# Mutating a nanobody against a Dioscorea protease inhibitor

The target is the WSCI-like subtilisin-chymotrypsin inhibitor from Dioscorea.

Target sequence, possibly one domain: MKQFSEGNSPRMSICQACGRERQCAYSERKEWPELLGVDALEAKATIERTNKWVEVILMPCYSLDASATMNCCCNRVFLFVTDLKNGKVCKVPVVG

Starting nanobody, numbered sequentially: EVQLVESGGGLVQAGGSLRLSCVASGIIPSNSELAWYRQPPGNERDWVATIVRRNIVYADSVKGRFTVSRDNAKNTLYLQMNSLEPEDTATYYCWDEERKIWGQGTLVTVSS

Here is the predicted structure of the unmutated complex.
Amino acid sequence: MKQFSEGNSPRMSICQACGRERQCAYSERKEWPELLGVDALEAKATIERTNKWVEVILMPCYSLDASATMNCCCNRVFLFVTDLKNGKVCKVPVVG
Amino acid sequence: EVQLVESGGGLVQAGGSLRLSCVASGIIPSNSELAWYRQPPGNERDWVATIVRRNIVYADSVKGRFTVSRDNAKNTLYLQMNSLEPEDTATYYCWDEERKIWGQGTLVTVSS
Repeated sequence: MKQFSEGNSPRMSICQACGRERQCAYSERKEWPELLGVDALEAKATIERTNKWVEVILMPCYSLDASATMNCCCNRVFLFVTDLKNGKVCKVPVVG
Repeated sequence: EVQLVESGGGLVQAGGSLRLSCVASGIIPSNSELAWYRQPPGNERDWVATIVRRNIVYADSVKGRFTVSRDNAKNTLYLQMNSLEPEDTATYYCWDEERKIWGQGTLVTVSS
């Protein structure tokens, strides 16, 4: 993660758009179904260890409406958690 | 194309139980990520629970009182709500992650 602002808005690297077919040009994994319900920090570490291309952005679970309208980024994983510090993952993490 | 319809809401006294249903108008794959959310009056929508295959995660505020299940043959997601409290009063929505669609919601009112 390049940076997460305590001022409530996450800051991320420039979005590497997924393109028209929503394809990312690397072979690293892009989906982590096993992380549902896992502690936020453990899940973040697992994502970072298994995909070196992404920045992990922590988001509250209730913000799913906002994520539905966001662009697709090959260098980003939104990690939805019940609490930004000591929460658990409430949505299967995926690159996008 | 696919629509989600919640039902089973109503007025119930504190301590009571309700079972909500969310019926999909099309086939929902058994590995789909489905969830329940609720929106208390005058507040933002809150996450309640998520189910993917056999894994279920609950918000702390409902753990031990609410149970999610699904019947894949009926394309139906259920929310069994026990030991209801006035703070559970909300419109309950189901969510299909793959299709990015919400149901229309069903109102649950818990009176003291």

All structures and binding effects here are computed predictions, not measurements.

## Design 1

The binder's Glu97, in CDR3, forms a salt bridge with target Lys91. Does mutating glutamate 97 to alanine give the target a stronger partner?

Yes, it is predicted to, and this becomes the baseline. Ala97 only grazes Lys91, while binder Tyr37 gains target Cys61 and binder Val57 leaves target Gly37. The interface may settle better without the long, charged side chain.

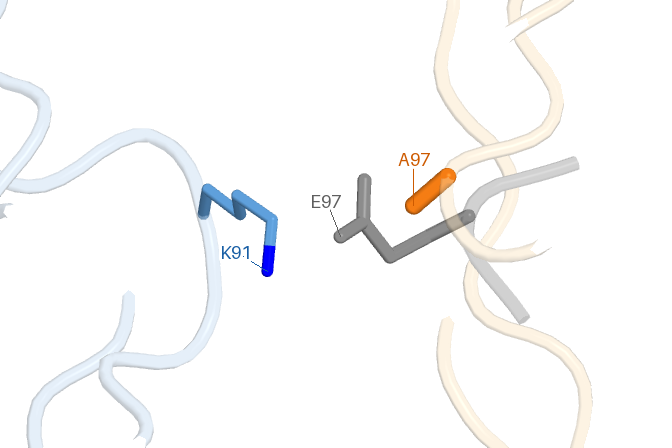
Glutamate 97 (gray) to alanine (orange), beside target Lys91 (blue). Throughout, dashed lines are the polar contacts of just the one model drawn; the text goes by what most predictions agree on, which may be fewer bonds.

## Design 2

Thr50, in CDR2, rests against target Leu36 and hydrogen-bonds to the target's Cys90 backbone. Is the threonine 50 to glycine variant worse at binding than the baseline?

Yes, far worse in the prediction, with no reliable bound arrangement. Glycine has no side chain, so both contacts probably disappear.

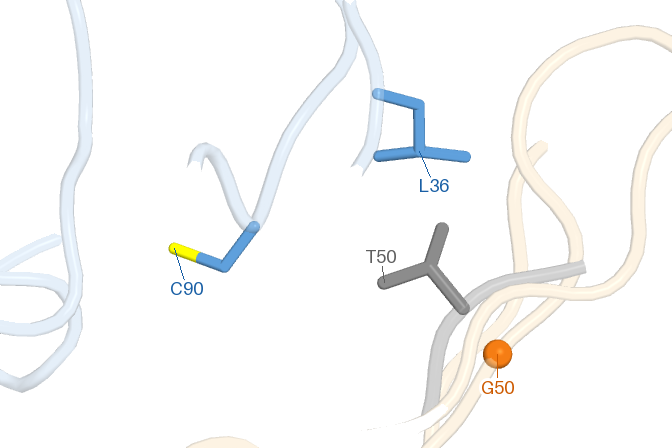
Threonine 50 to glycine, overlaid on the baseline near target Leu36 and Cys90.

## Design 3

Glu33, in CDR1, touches target Lys91 and Val92, hydrogen-bonding to the latter's backbone. Before glutamate 33 to tryptophan goes on an order sheet, does it hurt binding?

Yes, predicted binding suffers badly, and the binder's placement becomes uncertain. The bulky ring presumably cannot replace glutamate as a hydrogen-bond acceptor.

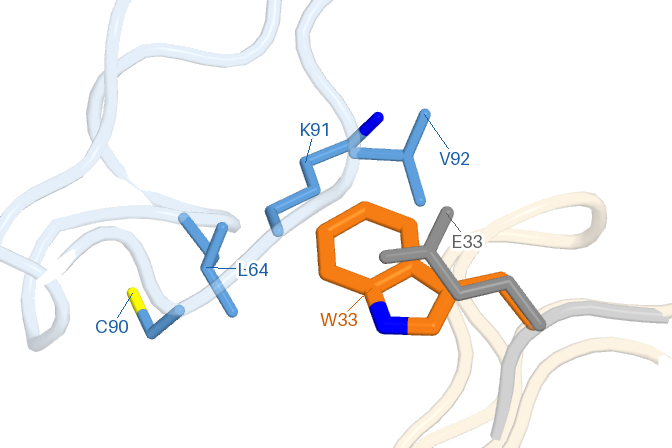
Glutamate 33 to tryptophan, overlaid near target Lys91 and Val92.

## Design 4

Binder Glu33 and Thr50 bond to the target's backbone, while Trp95, in CDR3, lies against target Leu64 and Asp65. True or false: glutamate 33 to tyrosine, threonine 50 to valine and tryptophan 95 to arginine together cost binding.

True, much of the computed binding is lost, and no convincing complex forms. Both backbone bonds may be gone, though no single mutation can be blamed.

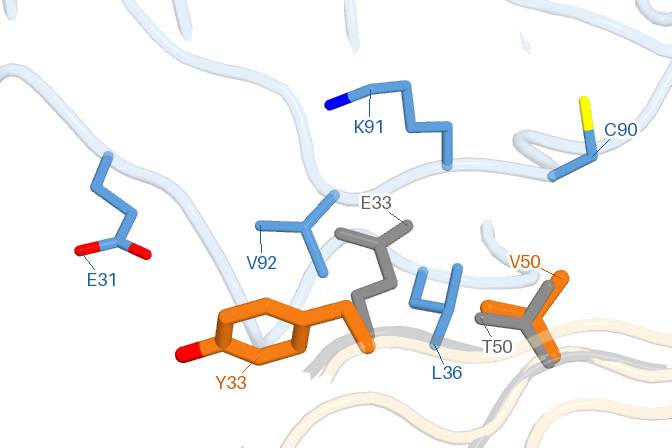
Glutamate 33 to tyrosine and threonine 50 to valine, overlaid near target Cys90 and Val92.

## Design 5

In CDR2, Thr50 holds target Leu36 and Cys90, and Asn55 brushes target Pro33 and Leu36. Do threonine 50 to serine and asparagine 55 to leucine make a stronger partner?

No, a far weaker one is predicted, with its position unresolved. Serine keeps the hydroxyl, so the missing methyl group or the new leucine may be responsible.

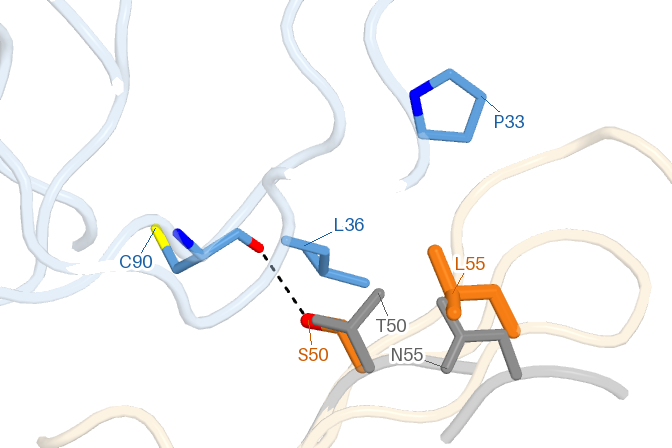
Threonine 50 to serine and asparagine 55 to leucine, with target Pro33, Leu36 and Cys90.

## Design 6

Binder Glu33 and Thr50 bond to target Val92 and Cys90, respectively. Is binding worse with glutamate 33 to arginine and threonine 50 to glutamine?

Yes, modelled binding is much worse, with no dependable structure. Arginine may repel target Lys91, and glutamine may be too long.

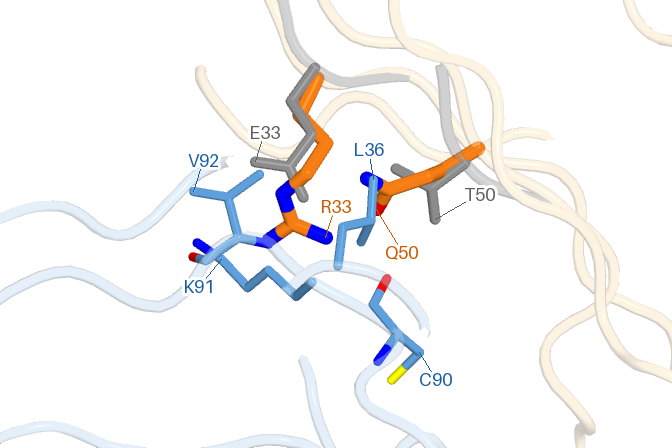
Glutamate 33 to arginine and threonine 50 to glutamine, overlaid near target Cys90 and Lys91.

## Design 7

Val57, in CDR2, makes a hydrophobic contact with target Leu36. Does valine 57 to tyrosine hurt binding?

Yes, predicted binding drops steeply, and the binder finds no clear seat. The ring is probably too large here.

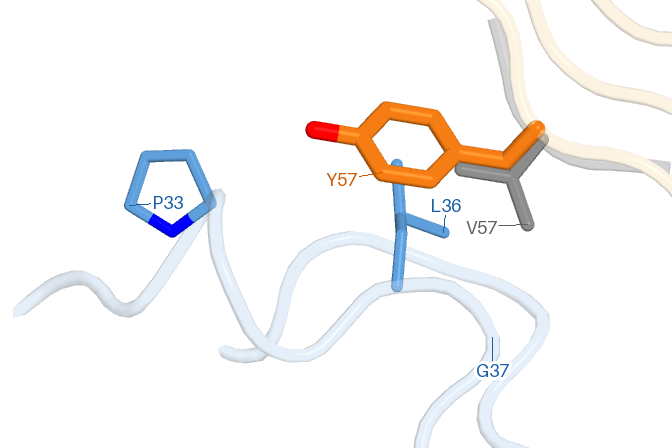
Valine 57 to tyrosine, with target Pro33, Leu36 and Gly37.

## Design 8

Binder Thr50 touches target Leu36 and bonds to Cys90. True or false: threonine 50 to asparagine costs binding.

True, the computed loss is large, leaving no trustworthy arrangement. Asparagine can hydrogen-bond too, which suggests that shape matters alongside polarity.

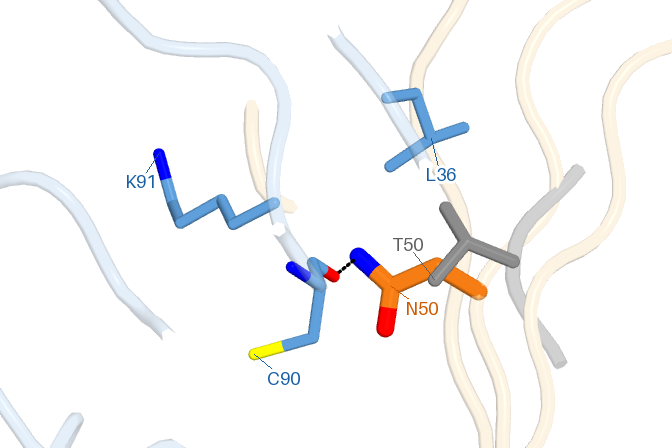
Threonine 50 to asparagine, with target Leu36, Cys90 and Lys91.

## Design 9

Binder Glu33 and Thr50 grip the target's backbone, while Val52, in CDR2, skims target Leu36 and Val92. Do glutamate 33 to tryptophan, threonine 50 to phenylalanine and valine 52 to tyrosine make a stronger partner?

No, a much weaker one is expected, with no settled placement. Three aromatic side chains plausibly crowd this patch.

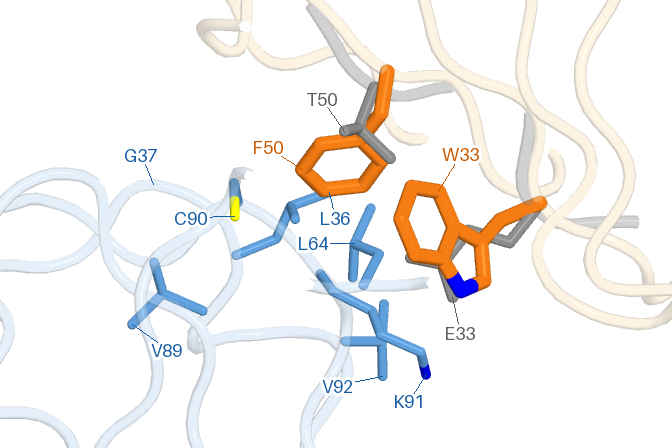
Glutamate 33 to tryptophan and threonine 50 to phenylalanine, overlaid near target Leu36, Cys90 and Val92.

## Design 10

In CDR3, Ala97 grazes target Lys91 and Lys100 leans on target Ala68. Is binding worse with alanine 97 to asparagine and lysine 100 to phenylalanine?

No, it is predicted to be better, and both mutations join the baseline. Asn97 presses against Lys91 and Phe100 keeps Ala68, though binder Trp47 loses target Cys61. Removing a positive charge near Lys91 may help, but neither mutation is tested alone.

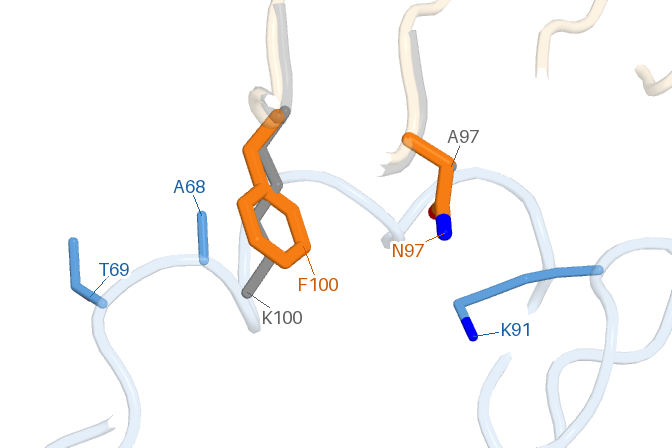
Lysine 100 to phenylalanine and alanine 97 to asparagine, with target Ala68 and Lys91.

## Design 11

Binder Val57 still meets target Leu36. Does valine 57 to isoleucine hurt binding?

Yes, computed binding suffers greatly. Ile57 also touches Leu36, so the contacts do not explain the loss.

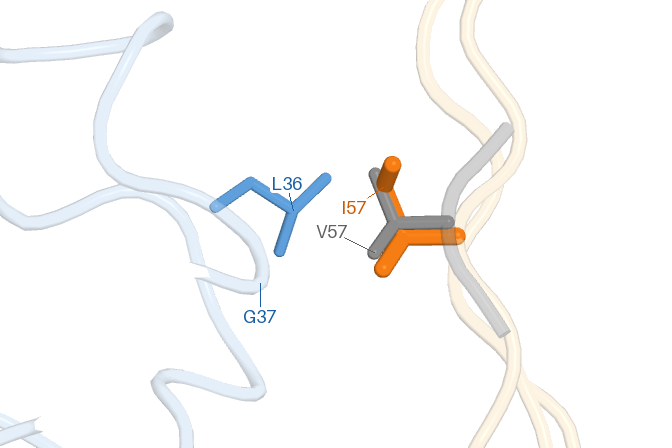
Valine 57 to isoleucine, with target Leu36 and Gly37.

## Design 12

Binder Thr50 bonds to target Cys90, Asn55 brushes target Pro33 and Leu36, and Phe100 meets target Ala68. True or false: threonine 50 to valine, asparagine 55 to leucine and phenylalanine 100 to leucine together cost binding.

True, predicted binding falls sharply, and the complex is uncertain. Valine mimics threonine's shape without its hydroxyl, a plausible cause, though either leucine could contribute.

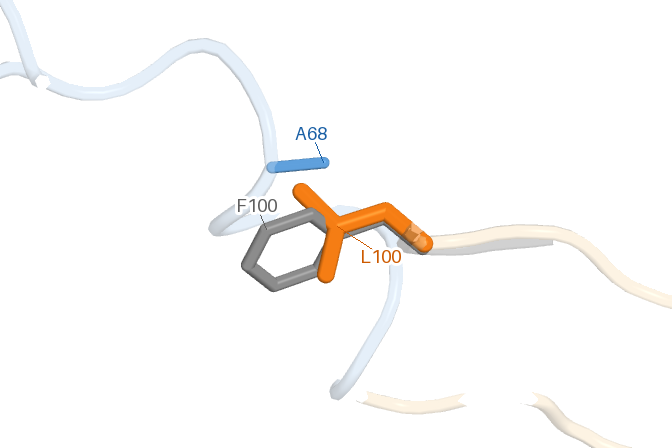
Phenylalanine 100 to leucine, overlaid near target Ala68.

## Design 13

Binder Phe100 rests on target Ala68. Does phenylalanine 100 to valine give the target a stronger partner?

No, a roughly equivalent one is predicted, so phenylalanine stays. Val100 keeps Ala68, and binder Glu33 gains contact with target Lys91. A ring seems unnecessary in this baseline.

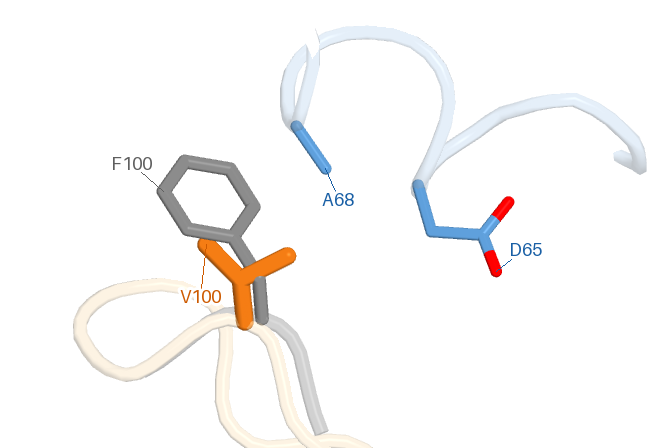
Phenylalanine 100 to valine, with target Asp65 and Ala68.

## Design 14

Binder Val57 sits against target Leu36. Is the valine 57 to methionine variant worse at binding?

Yes, far worse as modelled, with no credible docking. Like tyrosine and isoleucine, methionine is larger than valine, suggesting a tight size limit.

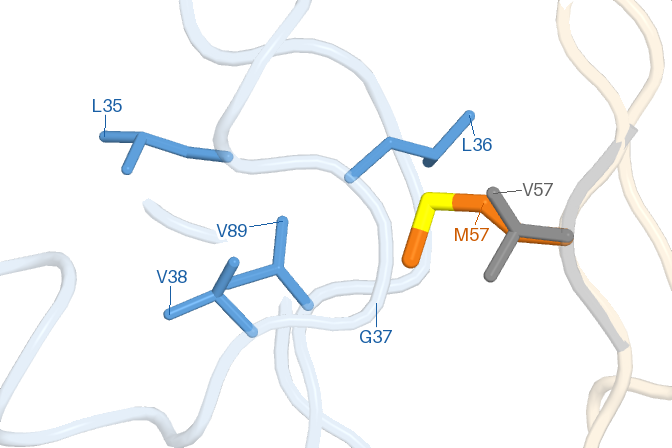
Valine 57 to methionine, overlaid near target Leu36, Gly37 and Val89.

## Design 15

Binder Val52 skims target Leu36 and Val92, Trp95 covers target Leu64 and Asp65, and Asn97 meets target Lys91. Do valine 52 to threonine, tryptophan 95 to valine and asparagine 97 to alanine hurt binding?

No, they actually help predicted binding, and all three enter the baseline. Thr52 keeps the same faint contacts, Val95 only grazes Leu64, and Ala97 lies against Lys91.

Elsewhere, binder Arg45 gains a salt bridge with target Asp65, which loses its hydrogen bond to binder Trp102. Binder Trp47 regains target Cys61, and binder Phe100 reaches target Leu64. Removing the bulky tryptophan may let its neighbours close in, but the credit belongs to the set.

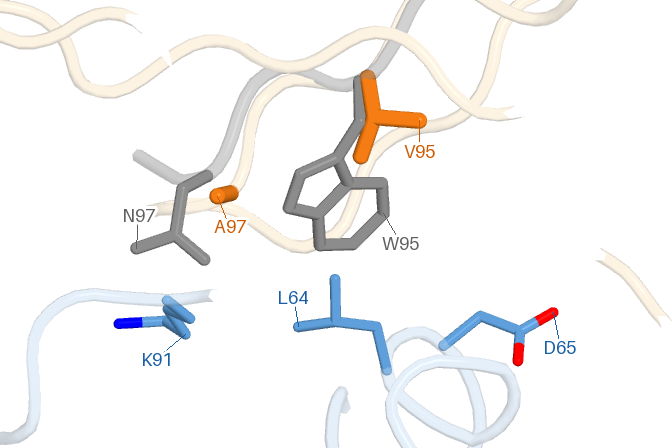
Asparagine 97 to alanine and tryptophan 95 to valine, with target Leu64, Asp65 and Lys91.

## Design 16

Binder Val57 touches target Leu36, and Phe100 now spans target Leu64, Ala68 and Lys91. True or false: valine 57 to leucine with phenylalanine 100 to leucine costs binding.

True, the expected loss is large, and the binder cannot be placed reliably. Enlarging position 57 is the likelier cause, given the earlier single mutations there.

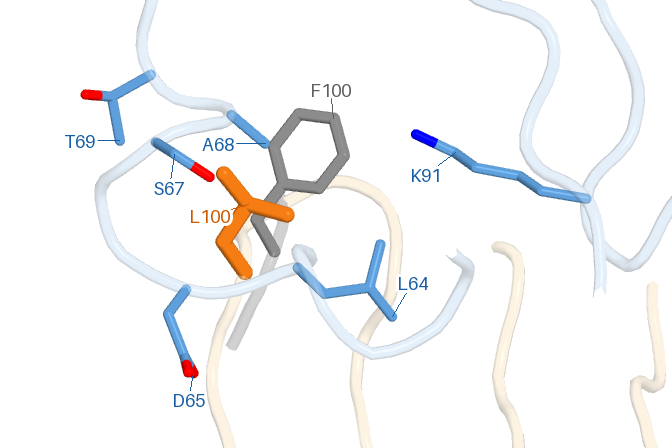
Phenylalanine 100 to leucine, with target Leu64, Ala68 and Lys91.

## Design 17

Binder Thr50 bonds to target Cys90, while Thr52 lightly touches target Leu36 and Val92. Do threonine 50 to glutamine and threonine 52 to lysine make a stronger partner?

No, a far weaker one is computed, without a well-defined complex. The longer side chains may disrupt the close approach to the target's backbone.

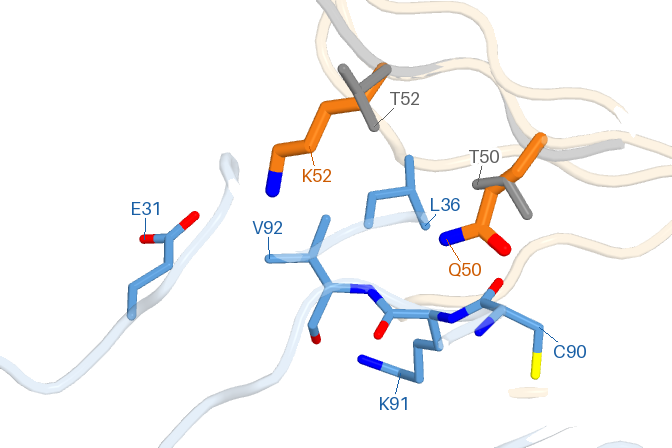
Threonine 50 to glutamine and threonine 52 to lysine, overlaid near target Leu36, Cys90 and Val92.

## Design 18

Binder Glu33 lies along target Lys91 and bonds to Val92. Is the glutamate 33 to glycine variant worse at binding?

Yes, predicted binding is much worse, and its geometry is unclear. Since glycine adds no bulk, glutamate's own contacts appear to matter.

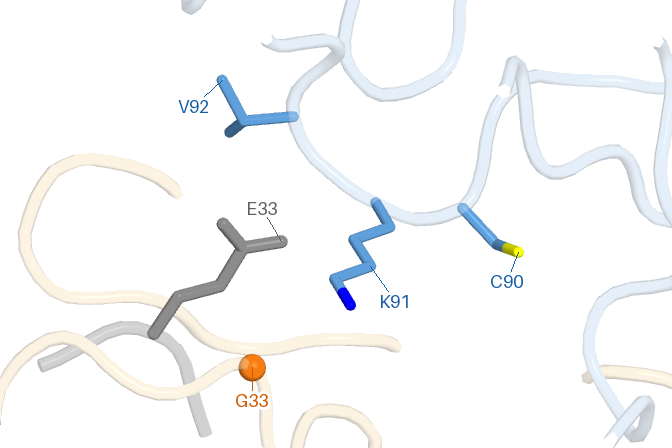
Glutamate 33 to glycine, with target Cys90, Lys91 and Val92.

## Design 19

Binder Phe100 contacts target Leu64, Ala68 and Lys91. Before phenylalanine 100 to tyrosine is ordered, does it hurt binding?

No, it is predicted to be essentially neutral, and the baseline stands. Tyr100 keeps those contacts, though binder Ala97 loses its packing against Lys91. The added hydroxyl seems to offer little.

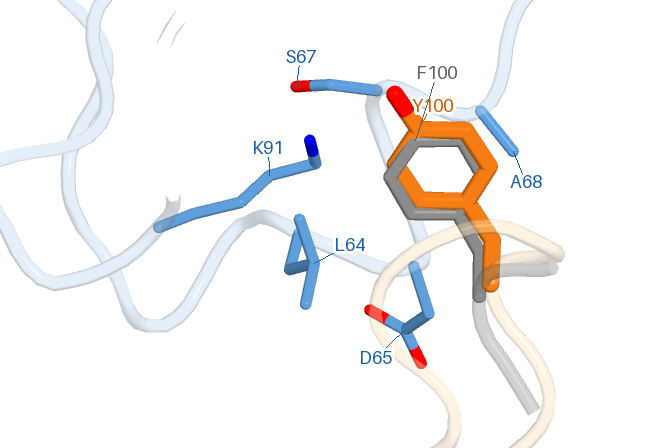
Phenylalanine 100 to tyrosine, with target Leu64, Ala68 and Lys91.

## What this target wants

Design 15 is the best overall, with a confidently modelled interface and far better predicted binding than the start. It carries valine 52 to threonine, tryptophan 95 to valine, glutamate 97 to alanine and lysine 100 to phenylalanine.

Final sequence: EVQLVESGGGLVQAGGSLRLSCVASGIIPSNSELAWYRQPPGNERDWVATITRRNIVYADSVKGRFTVSRDNAKNTLYLQMNSLEPEDTATYYCVDAERFIWGQGTLVTVSS

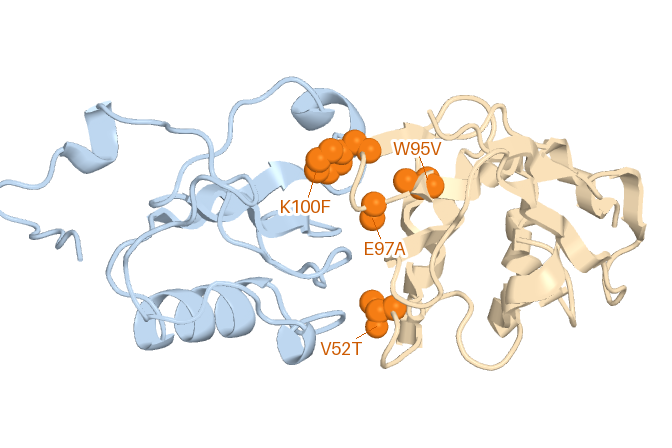
The final complex, with the target pale blue, the binder pale orange and side chains that differ from the start as orange spheres.

The predictions favor keeping binder Glu33 and Thr50, which hydrogen-bond to the target's backbone at Val92 and Cys90, and the compact Val57 against target Leu36. The binder's framework also contributes, although it is never mutated: Tyr37 and Trp47 meet target Cys61, Glu44 and Arg45 meet target Tyr62, and Arg45 and Trp102 meet target Asp65.

In CDR3, they favor a small, neutral residue at 97 and an uncharged packing side chain at 100, where valine and tyrosine each roughly match phenylalanine. Binder Val95 and Thr52 are supported only as part of a combination. The changes to avoid, by these predictions, are replacing Glu33 or Thr50 and enlarging Val57.